Target, a CHRD domain-containing protein from Betaproteobacteria: MKRLVLIAALCAALPVLADREGNVLKARLLGNNEVPAVSTAAHGDLEVRIARDGTSIAYELNFSGLQGQVRQAHIHVAQRNVNGAIVLWLCGSATNPGPAGTQACPQTGRVVGTLTQADLQPSTTQQVTTLADVVEALQDGVAYVNVHTDLSPGGEIRGQIGGRH

Starting nanobody, numbered sequentially along the chain: QVQLVESGGGLVQAGGSLRLSCAASGITFSDFTFGWYRQAPGKERELVAGISSSGGTTYYADSVKGRFTISRDNAKNTVYLQMNSLKPEDTAVYYCAAFDNRYGGGTYWGQGTQVTVSS

All structures and binding changes here are a computational model's predictions, not measurements.

## Trial 1: R102→S, G106→Y

Both swaps are in the binder's CDR3, where R102 grazes target I86 and G106 brushes target Q72 and N96. Versus the starting design, our first reference, the variant is predicted to bind more weakly. It has no reliable modelled placement, and neither swap can be blamed individually.

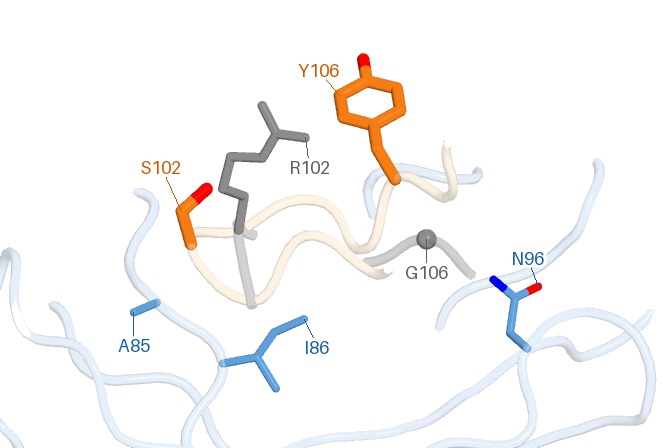
R102→S and G106→Y near target A85, I86 and N96, with old side chains gray, new ones orange and target residues blue. These views use one predicted model apiece and draw its polar contacts as dashes; the text follows the consensus of the predictions, so the two can differ.

## Trial 2: F99→V, R102→P, G104→D

In CDR3, F99 rests against target P97, G98 and P99, and its backbone hydrogen-bonds to target Q121. R102 grazes target I86, while G104 skims target Q72, H148, P153 and G154. Set against the reference, this variant is a much weaker predicted binder. Its position is uncertain, but valine may be too short to replace the ring, or proline may constrain the loop unfavorably.

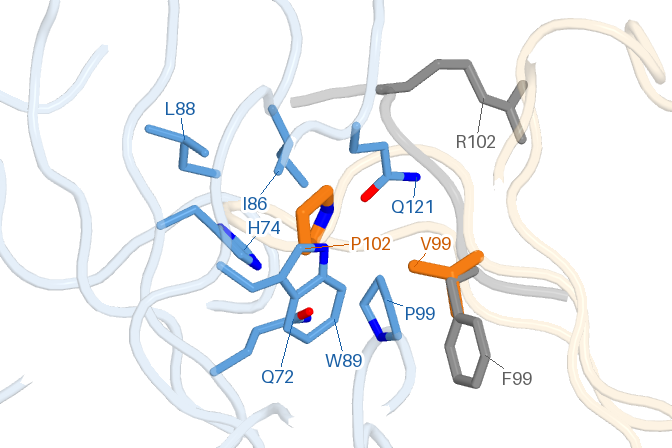
F99→V and R102→P, overlaid on the reference pose near target I86, W89, P99 and Q121.

## Trial 3: Y59→N

Y59, in CDR2, lies against target A100. The swap seems to diminish predicted affinity. The model settles on no clear arrangement, so I can only infer that, with the starting CDR3, a small amide replaces the aromatic surface poorly.

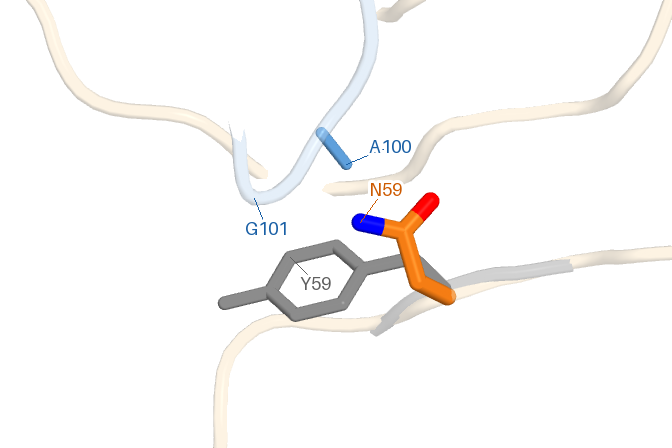
Y59→N, overlaid on the reference pose beside target A100 and G101.

## Trial 4: D31→Q

D31, in CDR1, hydrogen-bonds to the backbone and side chain of target T124. Compared with the reference, the variant is expected to bind more weakly. Its contacts can't be assigned with confidence. Glutamine is longer and neutral, and may not suit the geometry that aspartate has in this particular design.

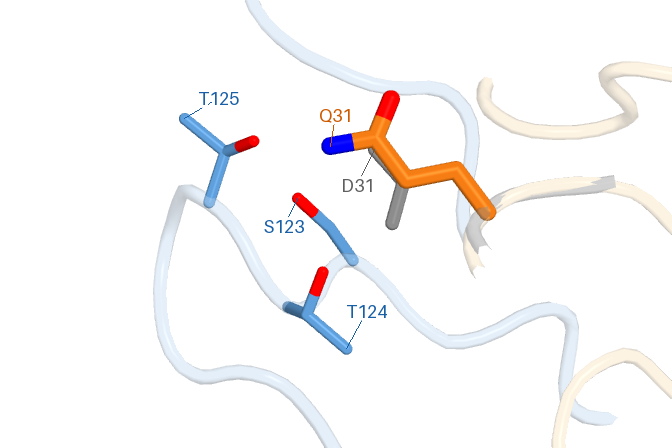
D31→Q, overlaid on the reference pose beside target S123, T124 and T125.

## Trial 5: G104→D

G104, in CDR3, has only glancing contact with target Q72, H148, P153 and G154. The variant is a weaker predicted binder than the reference, which is still the starting design. No dependable pose emerges. Aspartate adds charge and restricts the backbone, and either could be a cost in this sequence context.

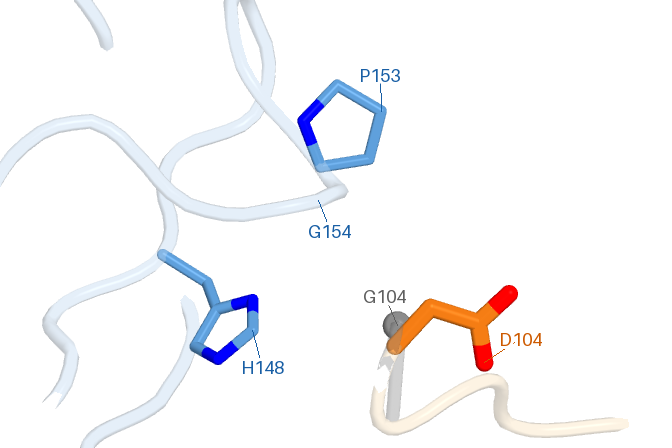
G104→D beside target H148, P153 and G154.

## Trial 6: Y59→N, R102→S, G104→D

Y59 in CDR2 leans on target A100. In CDR3, R102 grazes target I86 and G104 skims target Q72, H148, P153 and G154. Together the swaps seem to enhance predicted affinity greatly, and all three carry forward into a new reference.

The contacts don't explain the gain: N59, S102 and D104 touch what their predecessors did, and binder T107 even loses its packing against target P97. Y59→N and G104→D each lost alone, and R102→S lost alongside G106→Y, so the swaps may depend on one another. R102→S has not been isolated, so it can't take the credit.

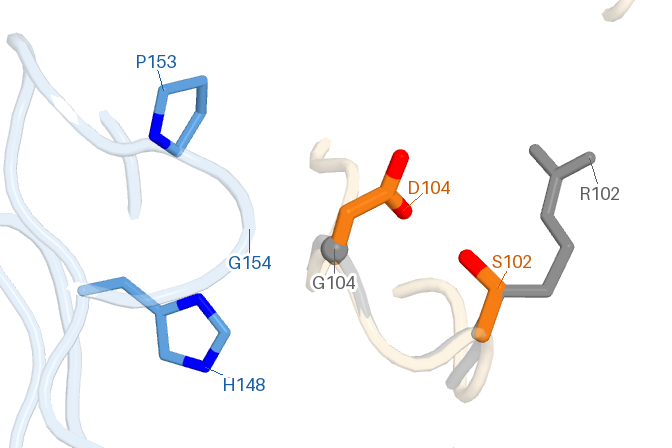
G104→D and R102→S, with target H148, P153 and G154.

## Trial 7: G106→Y

In the new reference, G106 of CDR3 has no lasting contact with the target. Versus that design, the variant binds more weakly in the model. Y106 only brushes target N96, perhaps too little return for giving up glycine's flexibility in this version of the loop.

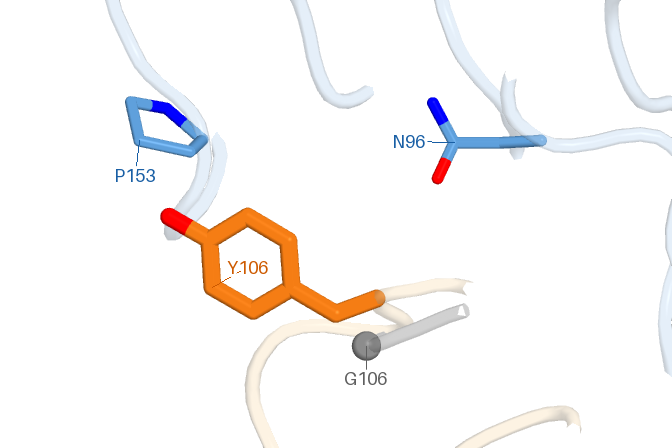
G106→Y near target N96 and P153.

## Trial 8: S53→E

S53, in CDR2, sits snugly against target P122. Set against the reference, the variant is a far weaker predicted binder. E53 only grazes that proline, and hydrogen bonds vanish elsewhere: from the binder's F99 backbone to target Q121, and from binder N101 to the target's P122 backbone. A long, charged side chain probably fits badly here and shifts the binder enough to disturb CDR3.

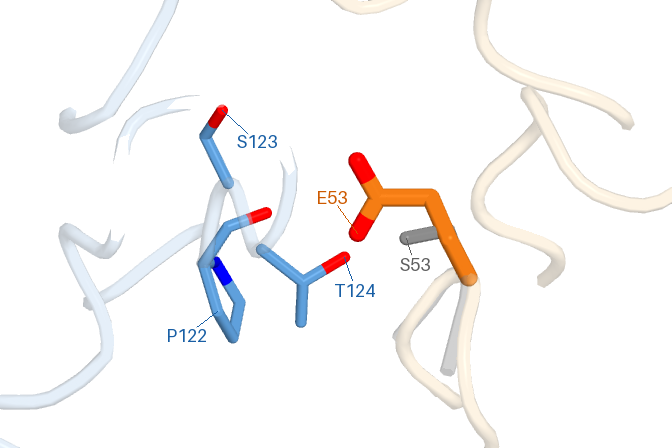
S53→E near target P122, S123 and T124, with the old binder overlaid on the new pose.

## Trial 9: D31→L, D100→H

D31 in CDR1 hydrogen-bonds to target T124, while D100 in CDR3 lightly touches target I86 and Q121. The pair seems to diminish predicted affinity sharply. L31 merely brushes target T124, and H100 target I86. Target Q121 also loses its bond to the binder's F99 backbone and its packing with binder N101. Leucine's side chain cannot hydrogen-bond, which plausibly contributes, though the histidine may matter too.

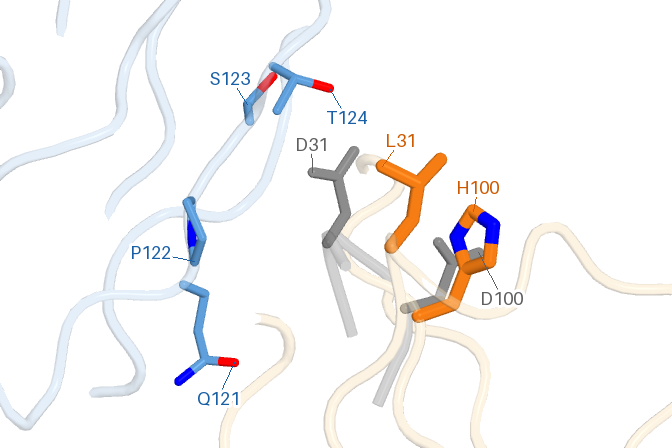
D31→L and D100→H beside target Q121, P122, S123 and T124.

## Trial 10: Y103→D, G105→V

In CDR3, Y103 lies against target N83, and the G105 backbone hydrogen-bonds to target Q72. Next to the reference, the variant is predicted to bind more weakly. D103 just grazes target I86, and the V105 backbone bonds to target N96 instead. Binder T107 loses its own bond to N96, while binder N101 gains packing against target I86. The loop appears to rearrange, possibly without making up for the missing ring.

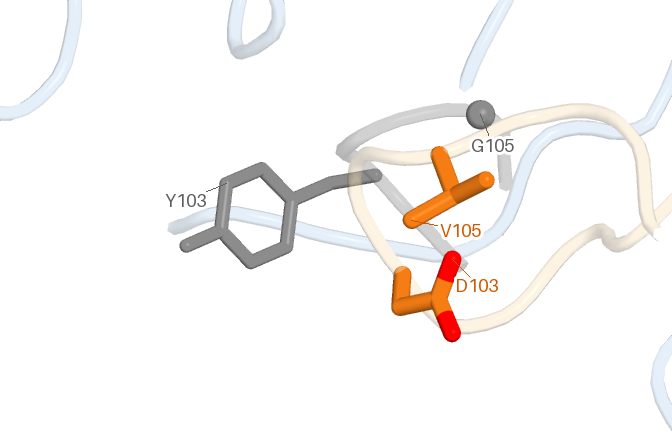
Y103→D and G105→V, with the old binder overlaid on the new pose and no target residue near enough to draw.

## Trial 11: T28→H, D31→V, N101→V

In CDR1, T28 has no persistent contact and D31 bonds to target T124. In CDR3, N101 pairs backbone to backbone with target I86, rests against target Q121 and hydrogen-bonds to the target's P122 backbone. The variant is a much weaker computed binder than the reference, and can't be placed reliably. Valine removes side-chain hydrogen bonding at both 31 and 101, a likely cost, although the three effects can't be separated.

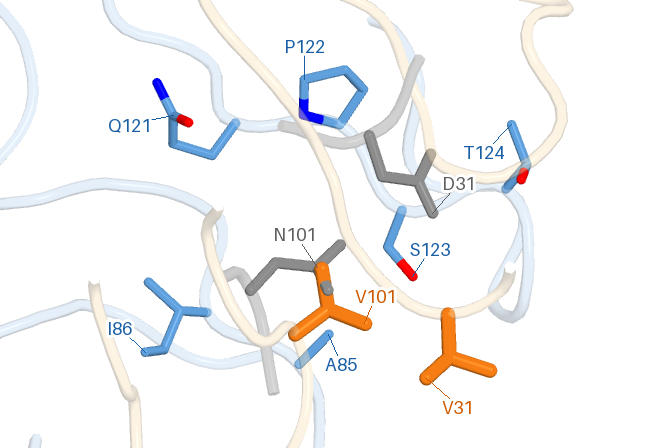
N101→V and D31→V near target I86, Q121, P122 and T124.

## Trial 12: D31→T, S53→D, D100→F

This trial spans all three CDRs: D31 bonds to target T124, S53 nestles against target P122, and D100 skims target I86 and Q121. The swaps seem to cut predicted affinity heavily. There is no trustworthy pose to inspect. An acid at 53 echoes trial 8, but the shorter reach at 31 or the bulk at 100 could also be responsible.

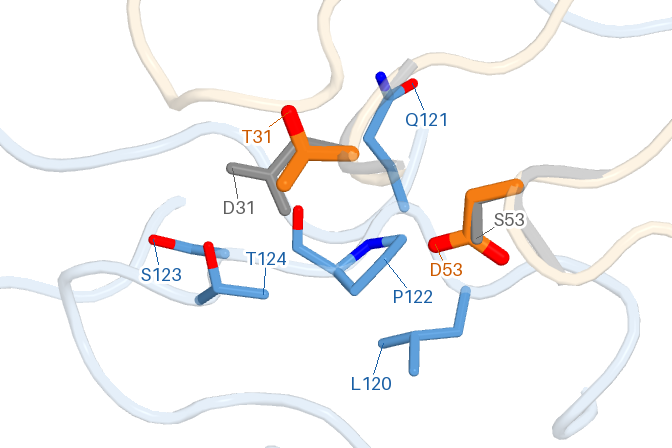
D31→T and S53→D, overlaid on the reference pose along target L120 to T124.

## Trial 13: T33→Q, Y103→T, T107→E

T33 in CDR1 contacts target P99. In CDR3, Y103 leans on target N83, and T107 both packs and hydrogen-bonds with target N96. Versus the reference, the variant is expected to bind far more weakly. Its binding geometry is unresolved. Each swap changes the size of a contacting side chain, so the fit may suffer in several places.

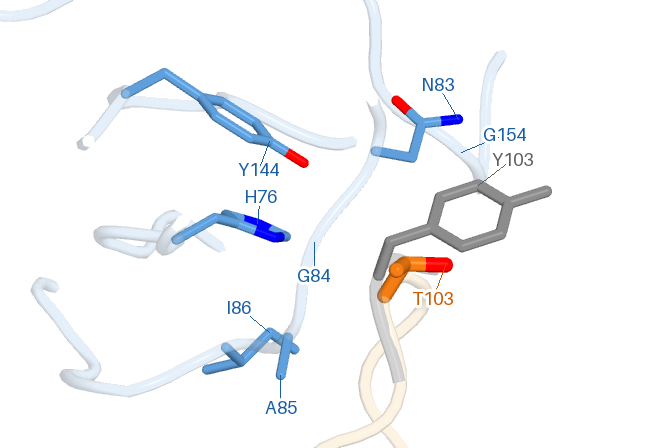
Y103→T among target residues including H76, N83, I86 and Y144.

## Trial 14: G50→W

G50, in CDR2, is just within reach of target A100. Set against the reference, still the trial 6 design, the variant is a far weaker predicted binder. The model finds no convincing placement. Most likely there is no room for an indole where the target loop approaches the binder.

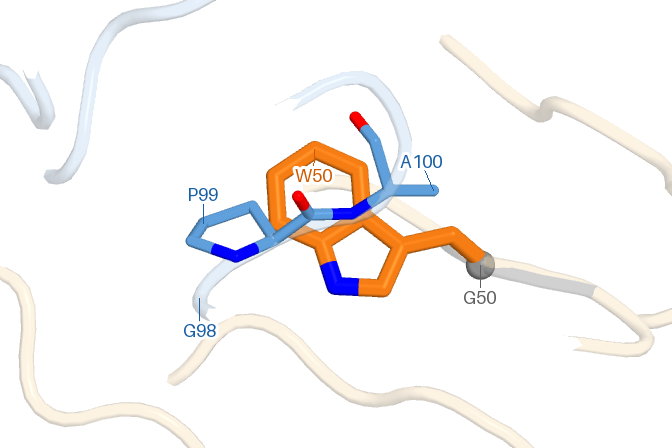
G50→W, overlaid on the reference pose beside target G98, P99 and A100.

## Trial 15: F99→I, G106→Y

In CDR3, F99 covers target P97, G98 and P99 and bonds through its backbone to target Q121, while G106 has no stable contact. The pair seems to enhance predicted affinity, and both swaps join the reference.

I99 packs against target W89, G98 and P99, and Y106 brushes target N96. Binder N101 gains packing with target I86 and hydrogen bonds to target W89 and Q121, giving up its bond to the target's P122 backbone. The bonds from binder G105 to target Q72 and from binder T107 to target N96 also go.

G106→Y alone lost against the same reference in trial 7, so F99→I makes the difference, though whether it needs the tyrosine is unknown. Isoleucine may preserve hydrophobic contact while letting CDR3 settle closer to target W89.

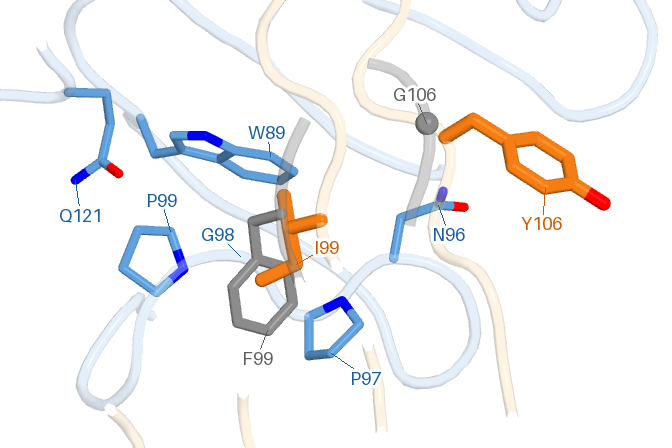
F99→I and G106→Y with target W89, N96, P97, G98, P99 and Q121.

## Trial 16: N101→Q

N101, in CDR3, now pairs with the backbone of target I86, packs with target I86 and Q121, and hydrogen-bonds to target W89 and Q121. Compared with the reference, the variant is predicted to bind much more weakly. Q101 keeps the backbone pairing and the W89 bond, and lies against W89 and Q121, but loses the I86 packing and the Q121 bond. Since the amide is retained, the extra methylene probably overshoots a site that suits asparagine's length.

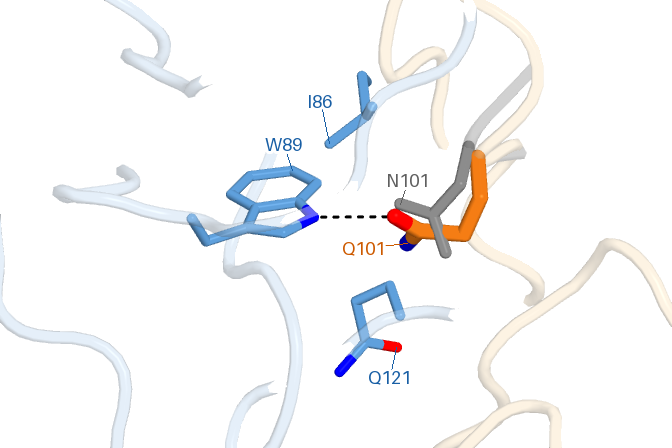
N101→Q with target I86, W89 and Q121.

## Trial 17: D31→Q

In the current reference, D31 of CDR1 only grazes target T124. Set against that design, the variant is a stronger predicted binder, and the swap is kept. Q31 hydrogen-bonds to target T124. The same swap lost in trial 4, when aspartate was already bonded there. The intervening changes may have shifted CDR1 so that the longer side chain reaches better.

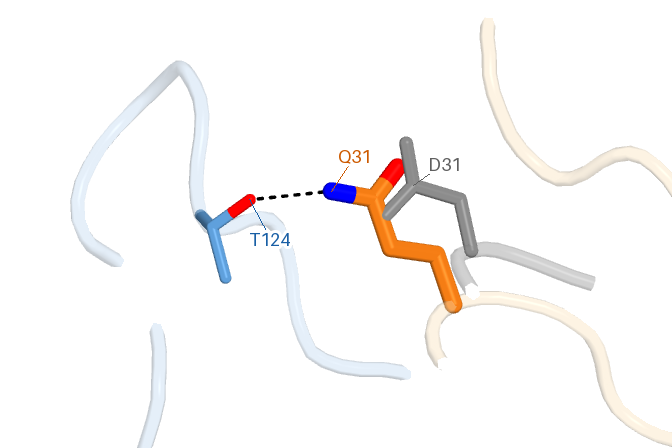
D31→Q beside target T124.

## The final design

The best design carries D31→Q, Y59→N, F99→I, R102→S, G104→D and G106→Y, and is predicted to bind far better than the start.

Final sequence: QVQLVESGGGLVQAGGSLRLSCAASGITFSQFTFGWYRQAPGKERELVAGISSSGGTTNYADSVKGRFTISRDNAKNTVYLQMNSLKPEDTAVYYCAAIDNSYDGYTYWGQGTQVTVSS

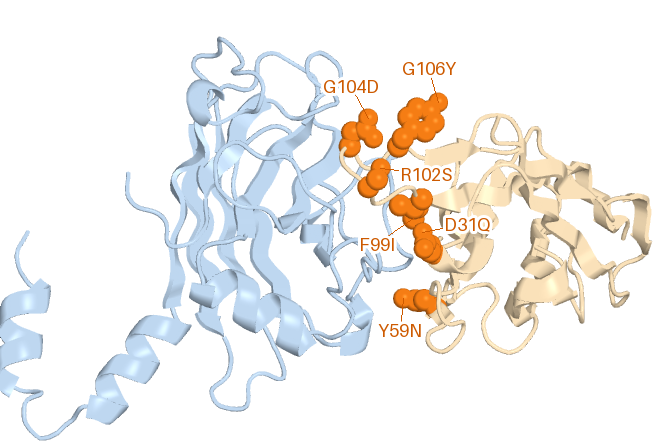
The whole final complex, with the target pale blue, the binder pale orange and side chains that differ from the start as orange spheres.

## What this target wants

The predictions favor asparagine at binder position 101, where it links target I86, W89 and Q121 and even glutamine does much worse. At 99 they favor a medium, branched hydrophobic residue, isoleucine, against target W89, G98 and P99. Position 31 does best with a polar side chain that reaches target T124: aspartate in the starting context, glutamine in the final one.

The target's proline-rich loop is held by both CDR and framework residues. Binder Y37 and W109 offer aromatic surface to target P97, with W109 also bonding to the target's T95 backbone. Binder T33 meets target P99 and Q121, and binder L47 and N59 meet target A100. In CDR3, Y103 rests on target N83, while the backbones of D104 and G105 bond to target Q72 and N96, respectively.

The model disfavors bulk at binder position 50 and glutamate at 53. Hydrophobic residues at 31 and loss of the ring at 103 also look unfavorable, though they appear only alongside other swaps. It favors N59, S102 and D104 as a set, so a swap that loses in one background can be worth retesting in another.